Designing a minibinder against a LysR family transcriptional regulator

The target is a LysR family transcriptional regulator from Gammaproteobacteria: MDKLQDMRMFVAIVDNLSLVGAANQLGLSAATVTTRLKAIEQRYGVKLLQRTTRHISLTDSGAEYYRQCQQILEQVAELENVLTHQSDDVRGTIKISAPKDVAKQILLPLLSEFCTLYPNVTPQLNFHDHLFNVTERVWI

The starting minibinder is: PSVAVEAFEEALERIAEARYGGAPPEMRRLIIEIALLMVPAGSEDLSEEELRRIFREVDRKYRRVKELAREARAQ

Every structure and binding change here is a computational prediction, not a measurement.

Should the design with R14P, A23N and A35K be considered a gain-of-binding variant? No, it is predicted to lose binding badly, with no reliable placement on the target. Binder Arg14 only grazes target Asn81, Ala23 makes no lasting contact, and Ala35 sits near target Leu107 and Leu110. Proline could disrupt the first helix, and lysine brings charge to a hydrophobic patch, so either could be responsible.

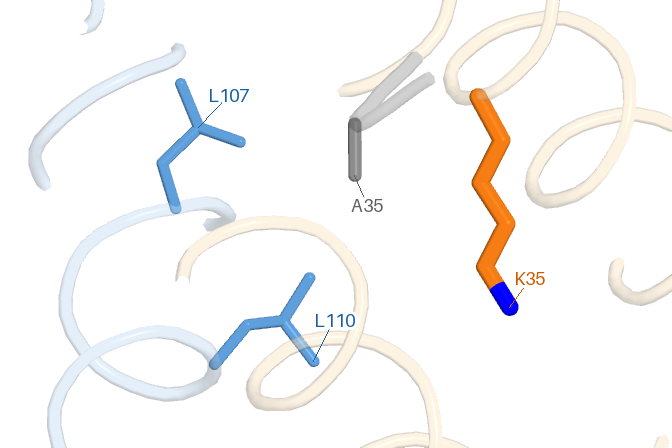
A35K overlaid on the earlier pose near target Leu107 and Leu110, with the old side chain gray, the new one orange and target residues blue. These views use one predicted model apiece and draw its polar contacts as dashes; the text follows the consensus of the predictions, so the two can differ.

Is the Y20V, I34L and V58K design predicted to bind the target more strongly? No, it appears to bind much more weakly, and its position is uncertain. Binder Tyr20, in a loop, hydrogen-bonds to the backbone of target Gln105 and Ile106, which a valine side chain cannot do. Binder Ile34 and Val58 rest against target Ile106 and Val102, so the other substitutions alter hydrophobic contacts, lysine by adding a charge.

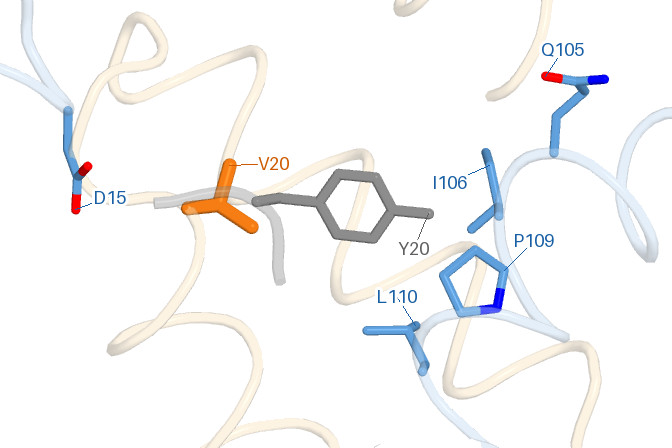
Y20V overlaid on the earlier pose, near target Gln105, Ile106 and Leu110.

Are A7T, V39A and G42A together predicted to harm or help the complex? They do great harm, leaving no dependable bound arrangement. Binder Ala7 lies against target Val90 and Phe114, Val39 covers Ile94 and Ile96 on a target strand, and Gly42 skims that strand. Shrinking the valine may leave a gap, while enlarging the other two may cause crowding.

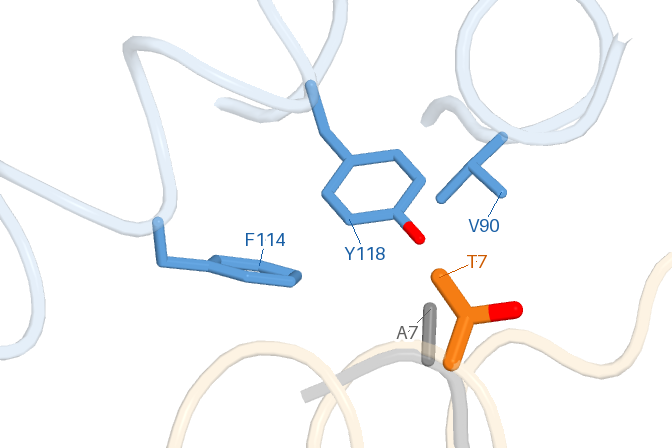
A7T overlaid on the earlier pose, with target Val90, Phe114 and Tyr118.

Is the E10A, P25A and F55H design expected to bind worse than the working design, still the starting sequence? No, they're comparable. Binder positions 10 and 25 stay clear of the target. In the third helix, Phe55 spans target Ser97, Ala98, Pro99, His128 and Leu131, whereas histidine keeps only Leu131. Binder Tyr62 also loses its hydrogen bond to target Asp101. The contacts do not explain why these losses cost so little.

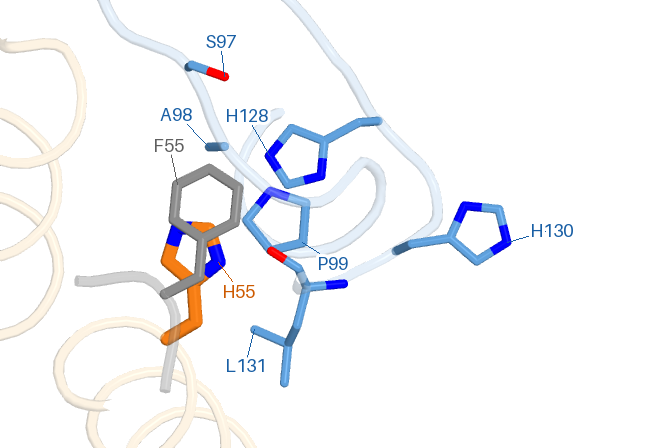
F55H beside target Ser97, Pro99, His128 and Leu131.

With V5I, A35L and A41P, does the modelled binder hold the target more tightly? No, binding is weaker. Binder Leu35 reaches target Ile106, Leu107 and Leu110, but binder Ile34 loses Ile106, and the hydrogen bonds from binder Tyr20 to target Gln105 and binder Tyr62 to target Asp101 disappear. Position 5 gives up target Ile94, and position 41 its faint touch on Ser97. The new hydrophobic contacts apparently fail to repay these losses.

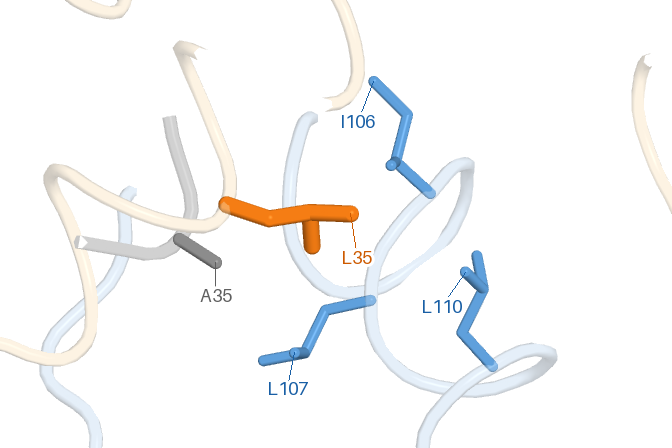
A35L with target Ile106, Leu107 and Leu110.

Do G22H, R28Y and V58R strengthen or weaken the predicted complex? They weaken it severely, and no trustworthy placement emerges. Of the original residues, only binder Val58 steadily contacts the target, at Val102. Both lysine and arginine here have now accompanied large losses, suggesting that a long, charged side chain fits poorly, though neither is tested alone.

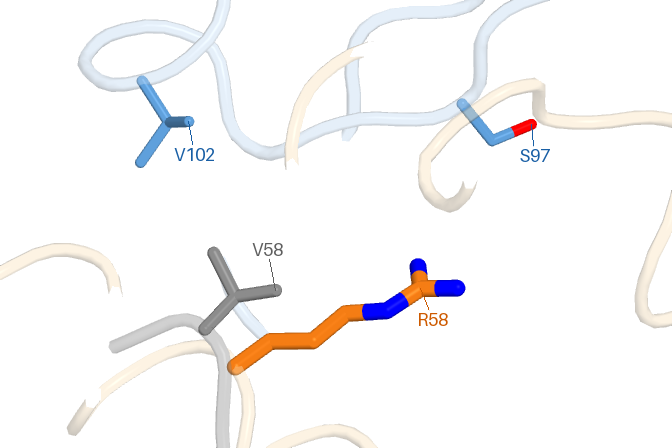
V58R overlaid on the earlier pose, near target Ser97 and Val102.

Should R19S, R52E and F55A count as a predicted gain of binding? No, the effect is neutral. Binder Ser19 keeps arginine's contact with target Pro109 and adds a hydrogen bond to its backbone. Positions 52 and 55 both leave target Leu131, and as the binder shifts, Ala55 trades the ring's broad footprint for target Phe132. New contacts may offset the lost ones, and Phe55 again looks replaceable.

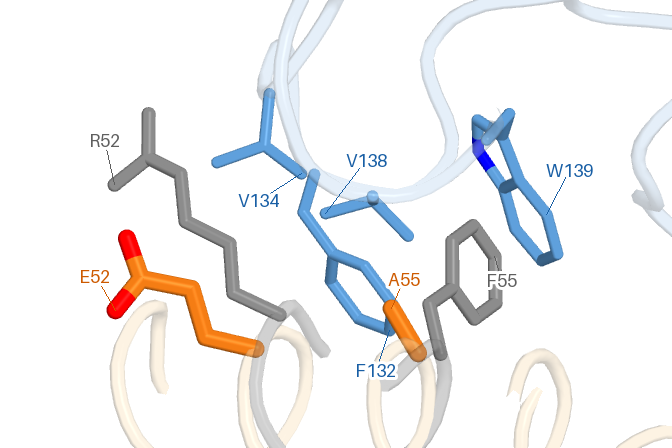
F55A and R52E near target Phe132 and Val134, with the old binder overlaid on the new pose.

Is the A35L and G42D design predicted to bind more strongly? No, it appears to bind more weakly. Binder Leu35 again meets target Ile106, Leu107 and Leu110, while Asp42 loses glycine's light contact with the target strand. As before, binder Ile34 leaves target Ile106 and binder Tyr20 loses its bond to target Gln105. The repetition suggests that leucine displaces its neighbors.

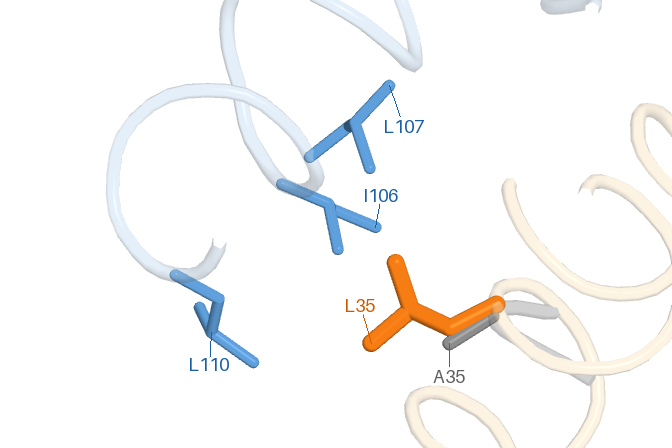
A35L with target Ile106, Leu107 and Leu110, the old binder overlaid on the new pose.

Is the pair A4P and G21P harmful or helpful in the computed complex? Helpful, and this becomes the working design. Neither proline steadily touches the target, and position 4 actually gives up target Val121. The binder shifts, however, and its Pro1 and Val3 form backbone hydrogen bonds with target Thr93. Proline restricts backbone motion, so these substitutions may favor a useful shape at the start of the first helix and in the following loop.

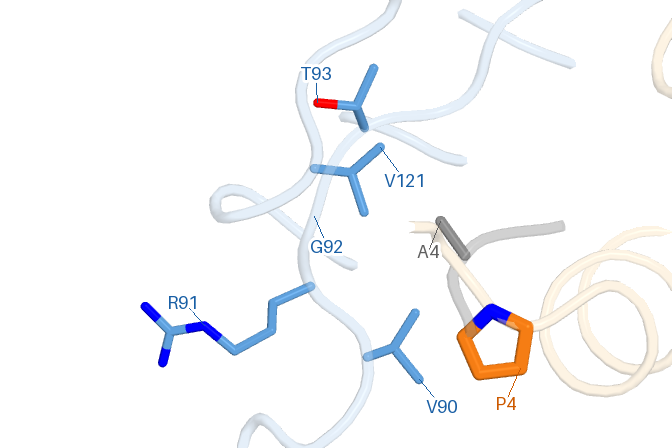
A4P near target Val90, Gly92, Thr93 and Val121.

Is adding A16V, L51K and D59Y predicted to make binding worse? No, it's better, and all three are carried forward. Binder Val16 reaches target Leu110 and Tyr59 lies against target Pro99 and Val102, where alanine and aspartate had no stable contact. Lys51 gives up leucine's contact with target Leu131 and only brushes Ser97 and His128. Covering more hydrophobic surface plausibly explains the gain, though the credit cannot be divided.

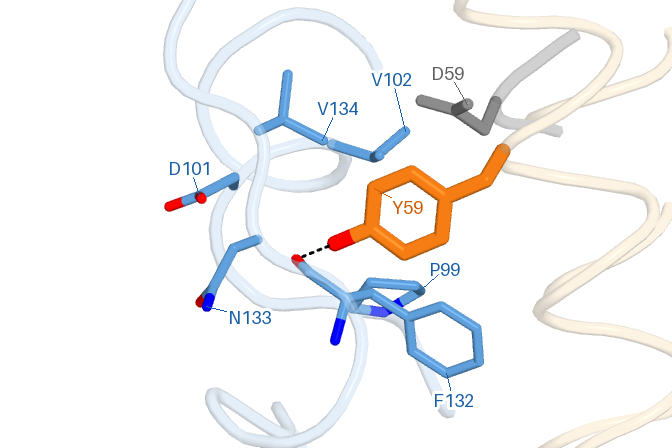
D59Y beside target Pro99, Asp101 and Val102.

Does the design with P1M, I15G and Y62D bind more tightly than the working design in the prediction? No, binding is far weaker. Binder Ile15 nestles among target Leu110, Glu113, Phe114 and Leu117, a surface glycine hardly reaches. Binder Tyr62 covers target Val102, Gln105 and Ile106, while aspartate keeps only Val102. The backbone bonds from binder positions 1 and 3 to target Thr93 also vanish. Stripping large side chains from both helices is a likely cause.

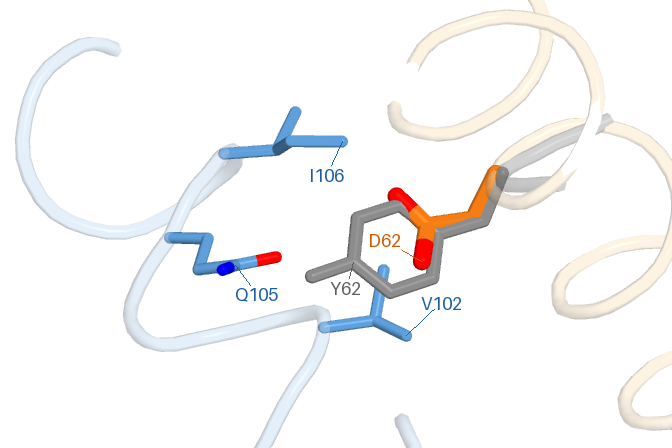
Y62D with target Val102, Gln105 and Ile106, the old binder overlaid on the new pose.

Do P1N, F8M and R19I strengthen or weaken the modelled complex? They weaken it greatly. Binder Asn1 retains the backbone bond to target Thr93, but binder Val3 loses its own. Phe8 bridges target Ile94 and Phe114, whereas flexible methionine reaches only Phe114. Ile19 adds target Leu110 and Glu113 to the existing Pro109 contact, apparently too little to make up for the loosened start of the helix.

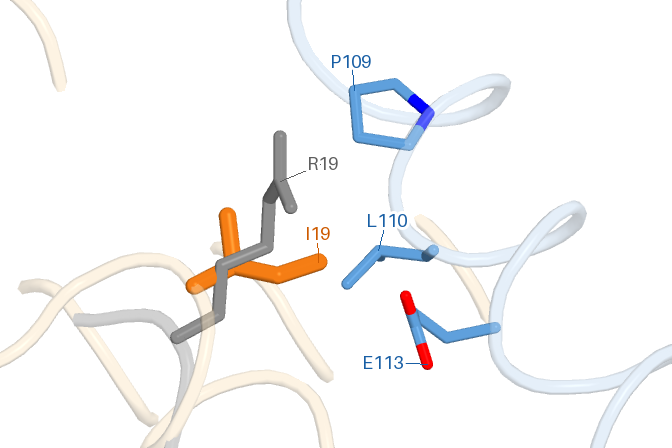
R19I with target Pro109, Leu110 and Glu113, the old binder overlaid on the new pose.

Should the V3H, L12I and I15W design be expected to gain binding? No, it loses binding. Binder Val3 contacts target Gly92, Thr93, Ile94 and Val121, but histidine merely grazes Val90, and the backbone bonds to Thr93 go. Binder position 12 loses target Leu110, and Trp15 retains only target Phe114. Since the whole binder shifts, tryptophan may be too bulky for the space isoleucine fills.

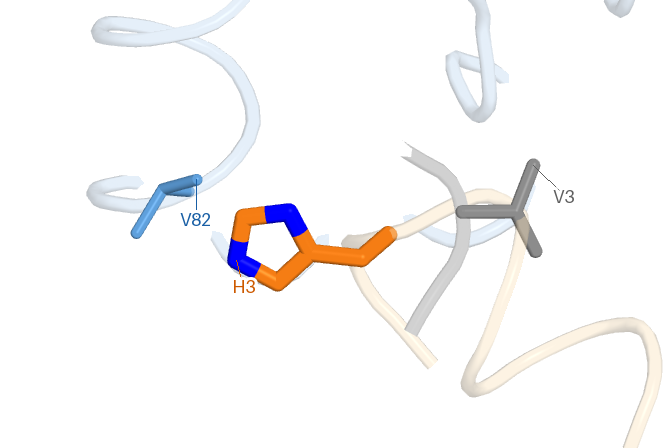
V3H and target Val82, with the old binder overlaid on the new pose.

Is the design with A35G, Y59L and Y62W predicted to bind more strongly? No, it appears far weaker. Binder Gly35 loses alanine's slight contacts, and Leu59 keeps target Pro99 but not Val102. Trp62 touches the same target residues as tyrosine, yet the binder moves and its Ile31 leaves target Ile106. Glycine may destabilize the second helix, or the larger ring may change the fit.

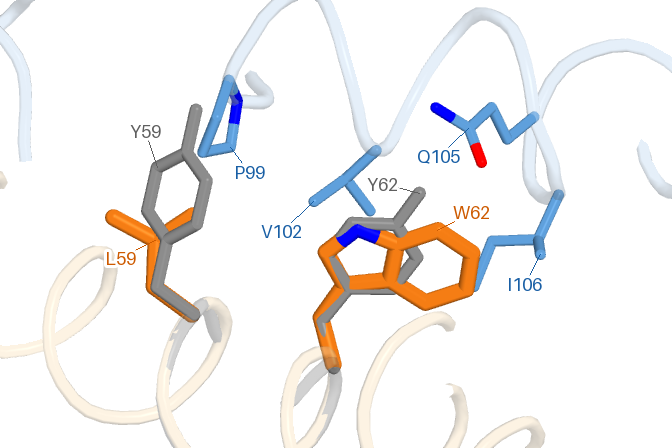
Y59L and Y62W with target Pro99, Val102, Gln105 and Ile106, the old binder overlaid on the new pose.

Are P1L, L12D and I31M expected to harm or help the complex? They are very harmful, and the binder cannot be placed with confidence. Binder Pro1 bonds through its backbone to target Thr93, while Leu12 and Ile31 meet target Leu110 and Ile106. Aspartate is a natural suspect, because burying a charge beside leucine is costly, but the others may contribute.

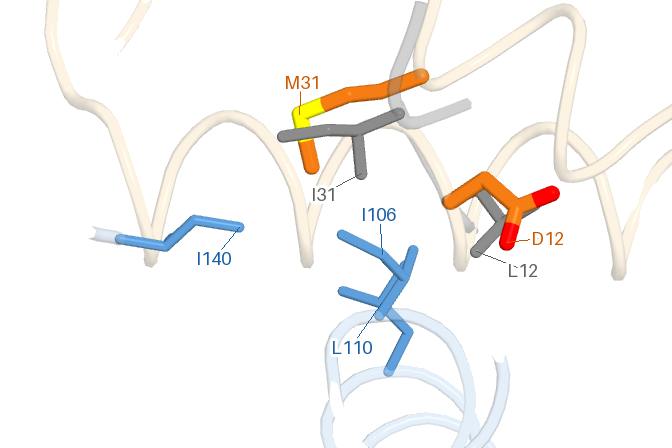
I31M and L12D overlaid on the earlier pose, near target Ile106 and Leu110.

Is the V3A, L12I and P40R design predicted to bind worse than the working design? No, it's better, and takes its place. Binder Ala3 only skims target Val90 and the backbone bonds to Thr93 are lost, but the binder shifts so that its Pro4 settles against target Gly92, Thr93 and Ile94. This time Ile12 keeps target Leu110, while position 40 still makes no lasting contact. The smaller residue at position 3 may let proline take over valine's site.

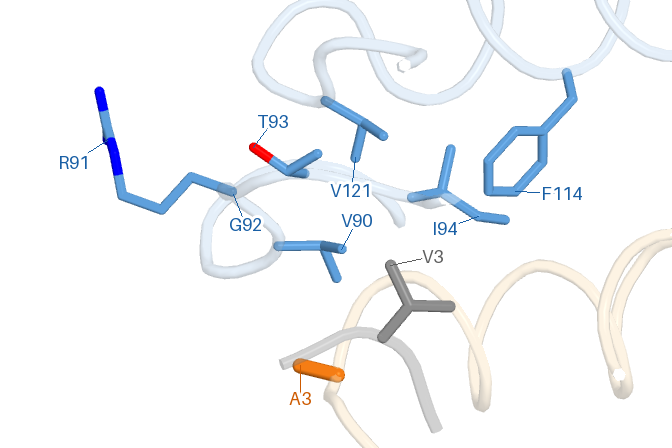
V3A near target Val90, Gly92, Thr93 and Ile94.

With I31L, V39D and Y62I, is the binder computed to hold the target more tightly? No, binding is much weaker. Binder Leu31 preserves the contact with target Ile106, but Ile62 loses target Gln105, and Asp39 scarcely reaches the target Ile94 and Ile96 that valine covers. Binder Pro4 also slips off Ile94. A charge facing these isoleucines probably contributes, as may the loss of the tyrosine ring.

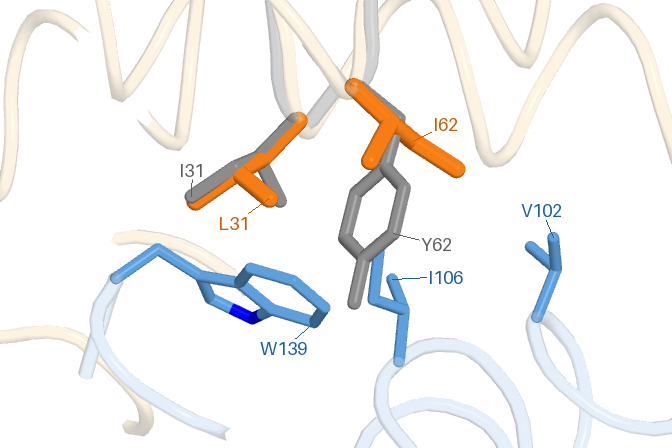
Y62I and I31L with target Val102 and Ile106, the old binder overlaid on the new pose.

Do E9D, F55Y and K66Q strengthen or weaken the predicted complex? They do neither, so the working design stays. Binder positions 9 and 66 remain out of contact. Tyr55 keeps most of phenylalanine's footprint and adds hydrogen bonds to target Ser97 and His128. Those bonds may simply replace ones the same groups would make with water.

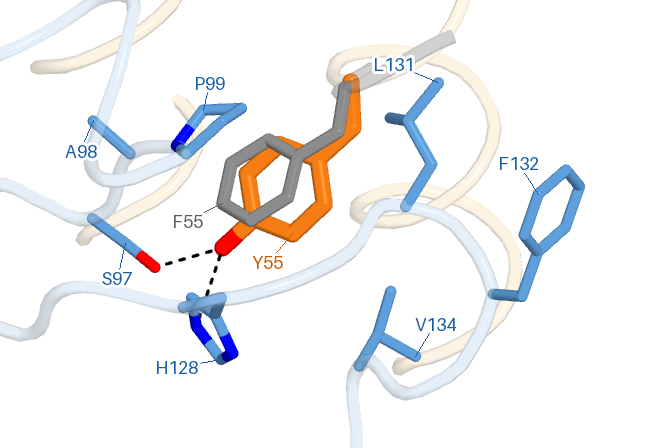
F55Y with target Ser97, Pro99, His128 and Leu131.

The best design overall carries V3A, A4P, L12I, A16V, G21P, P40R, L51K and D59Y, and is predicted to bind far better than the start: PSAPVEAFEEAIERIVEARYPGAPPEMRRLIIEIALLMVRAGSEDLSEEEKRRIFREVYRKYRRVKELAREARAQ

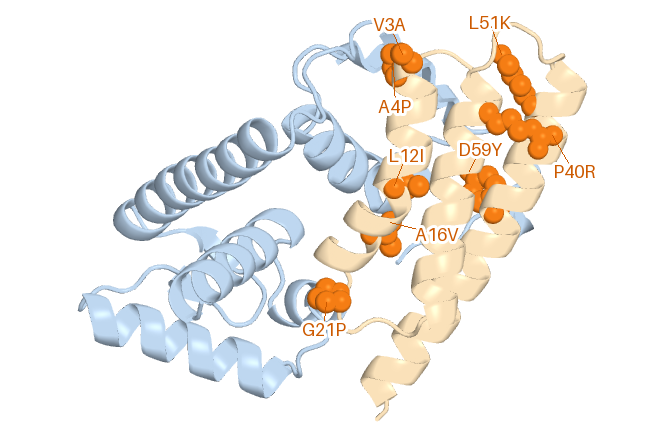
The final complex, with the target pale blue, the binder pale orange and side chains that differ from the start as orange spheres.

What, then, does this target want? The predictions favor well-fitted hydrophobic side chains, although the substitutions come in groups and individual roles remain inferences. On the binder's first helix, they favor Pro4 against target Gly92 through Ile94, the Phe8 ring between target Ile94 and Phe114, and branched aliphatic residues at 12, 15 and 16 around target Leu110. On the second helix, they favor Ile31 against target Ile106, a small alanine at 35, and Val39 over target Ile94 and Ile96. On the third, they favor Val58, Tyr59 and Tyr62 around target Val102, with Tyr59 also hydrogen-bonding to target Asp101. Binder position 55 is tolerant despite its broad contact.

The predictions argue against charges at binder positions 12, 35, 39 and 58, against glycine or tryptophan at 15, against enlarging or removing the Ala35 side chain, and against replacing Tyr62. They favor a new contact mainly when the rest of the interface can accommodate it.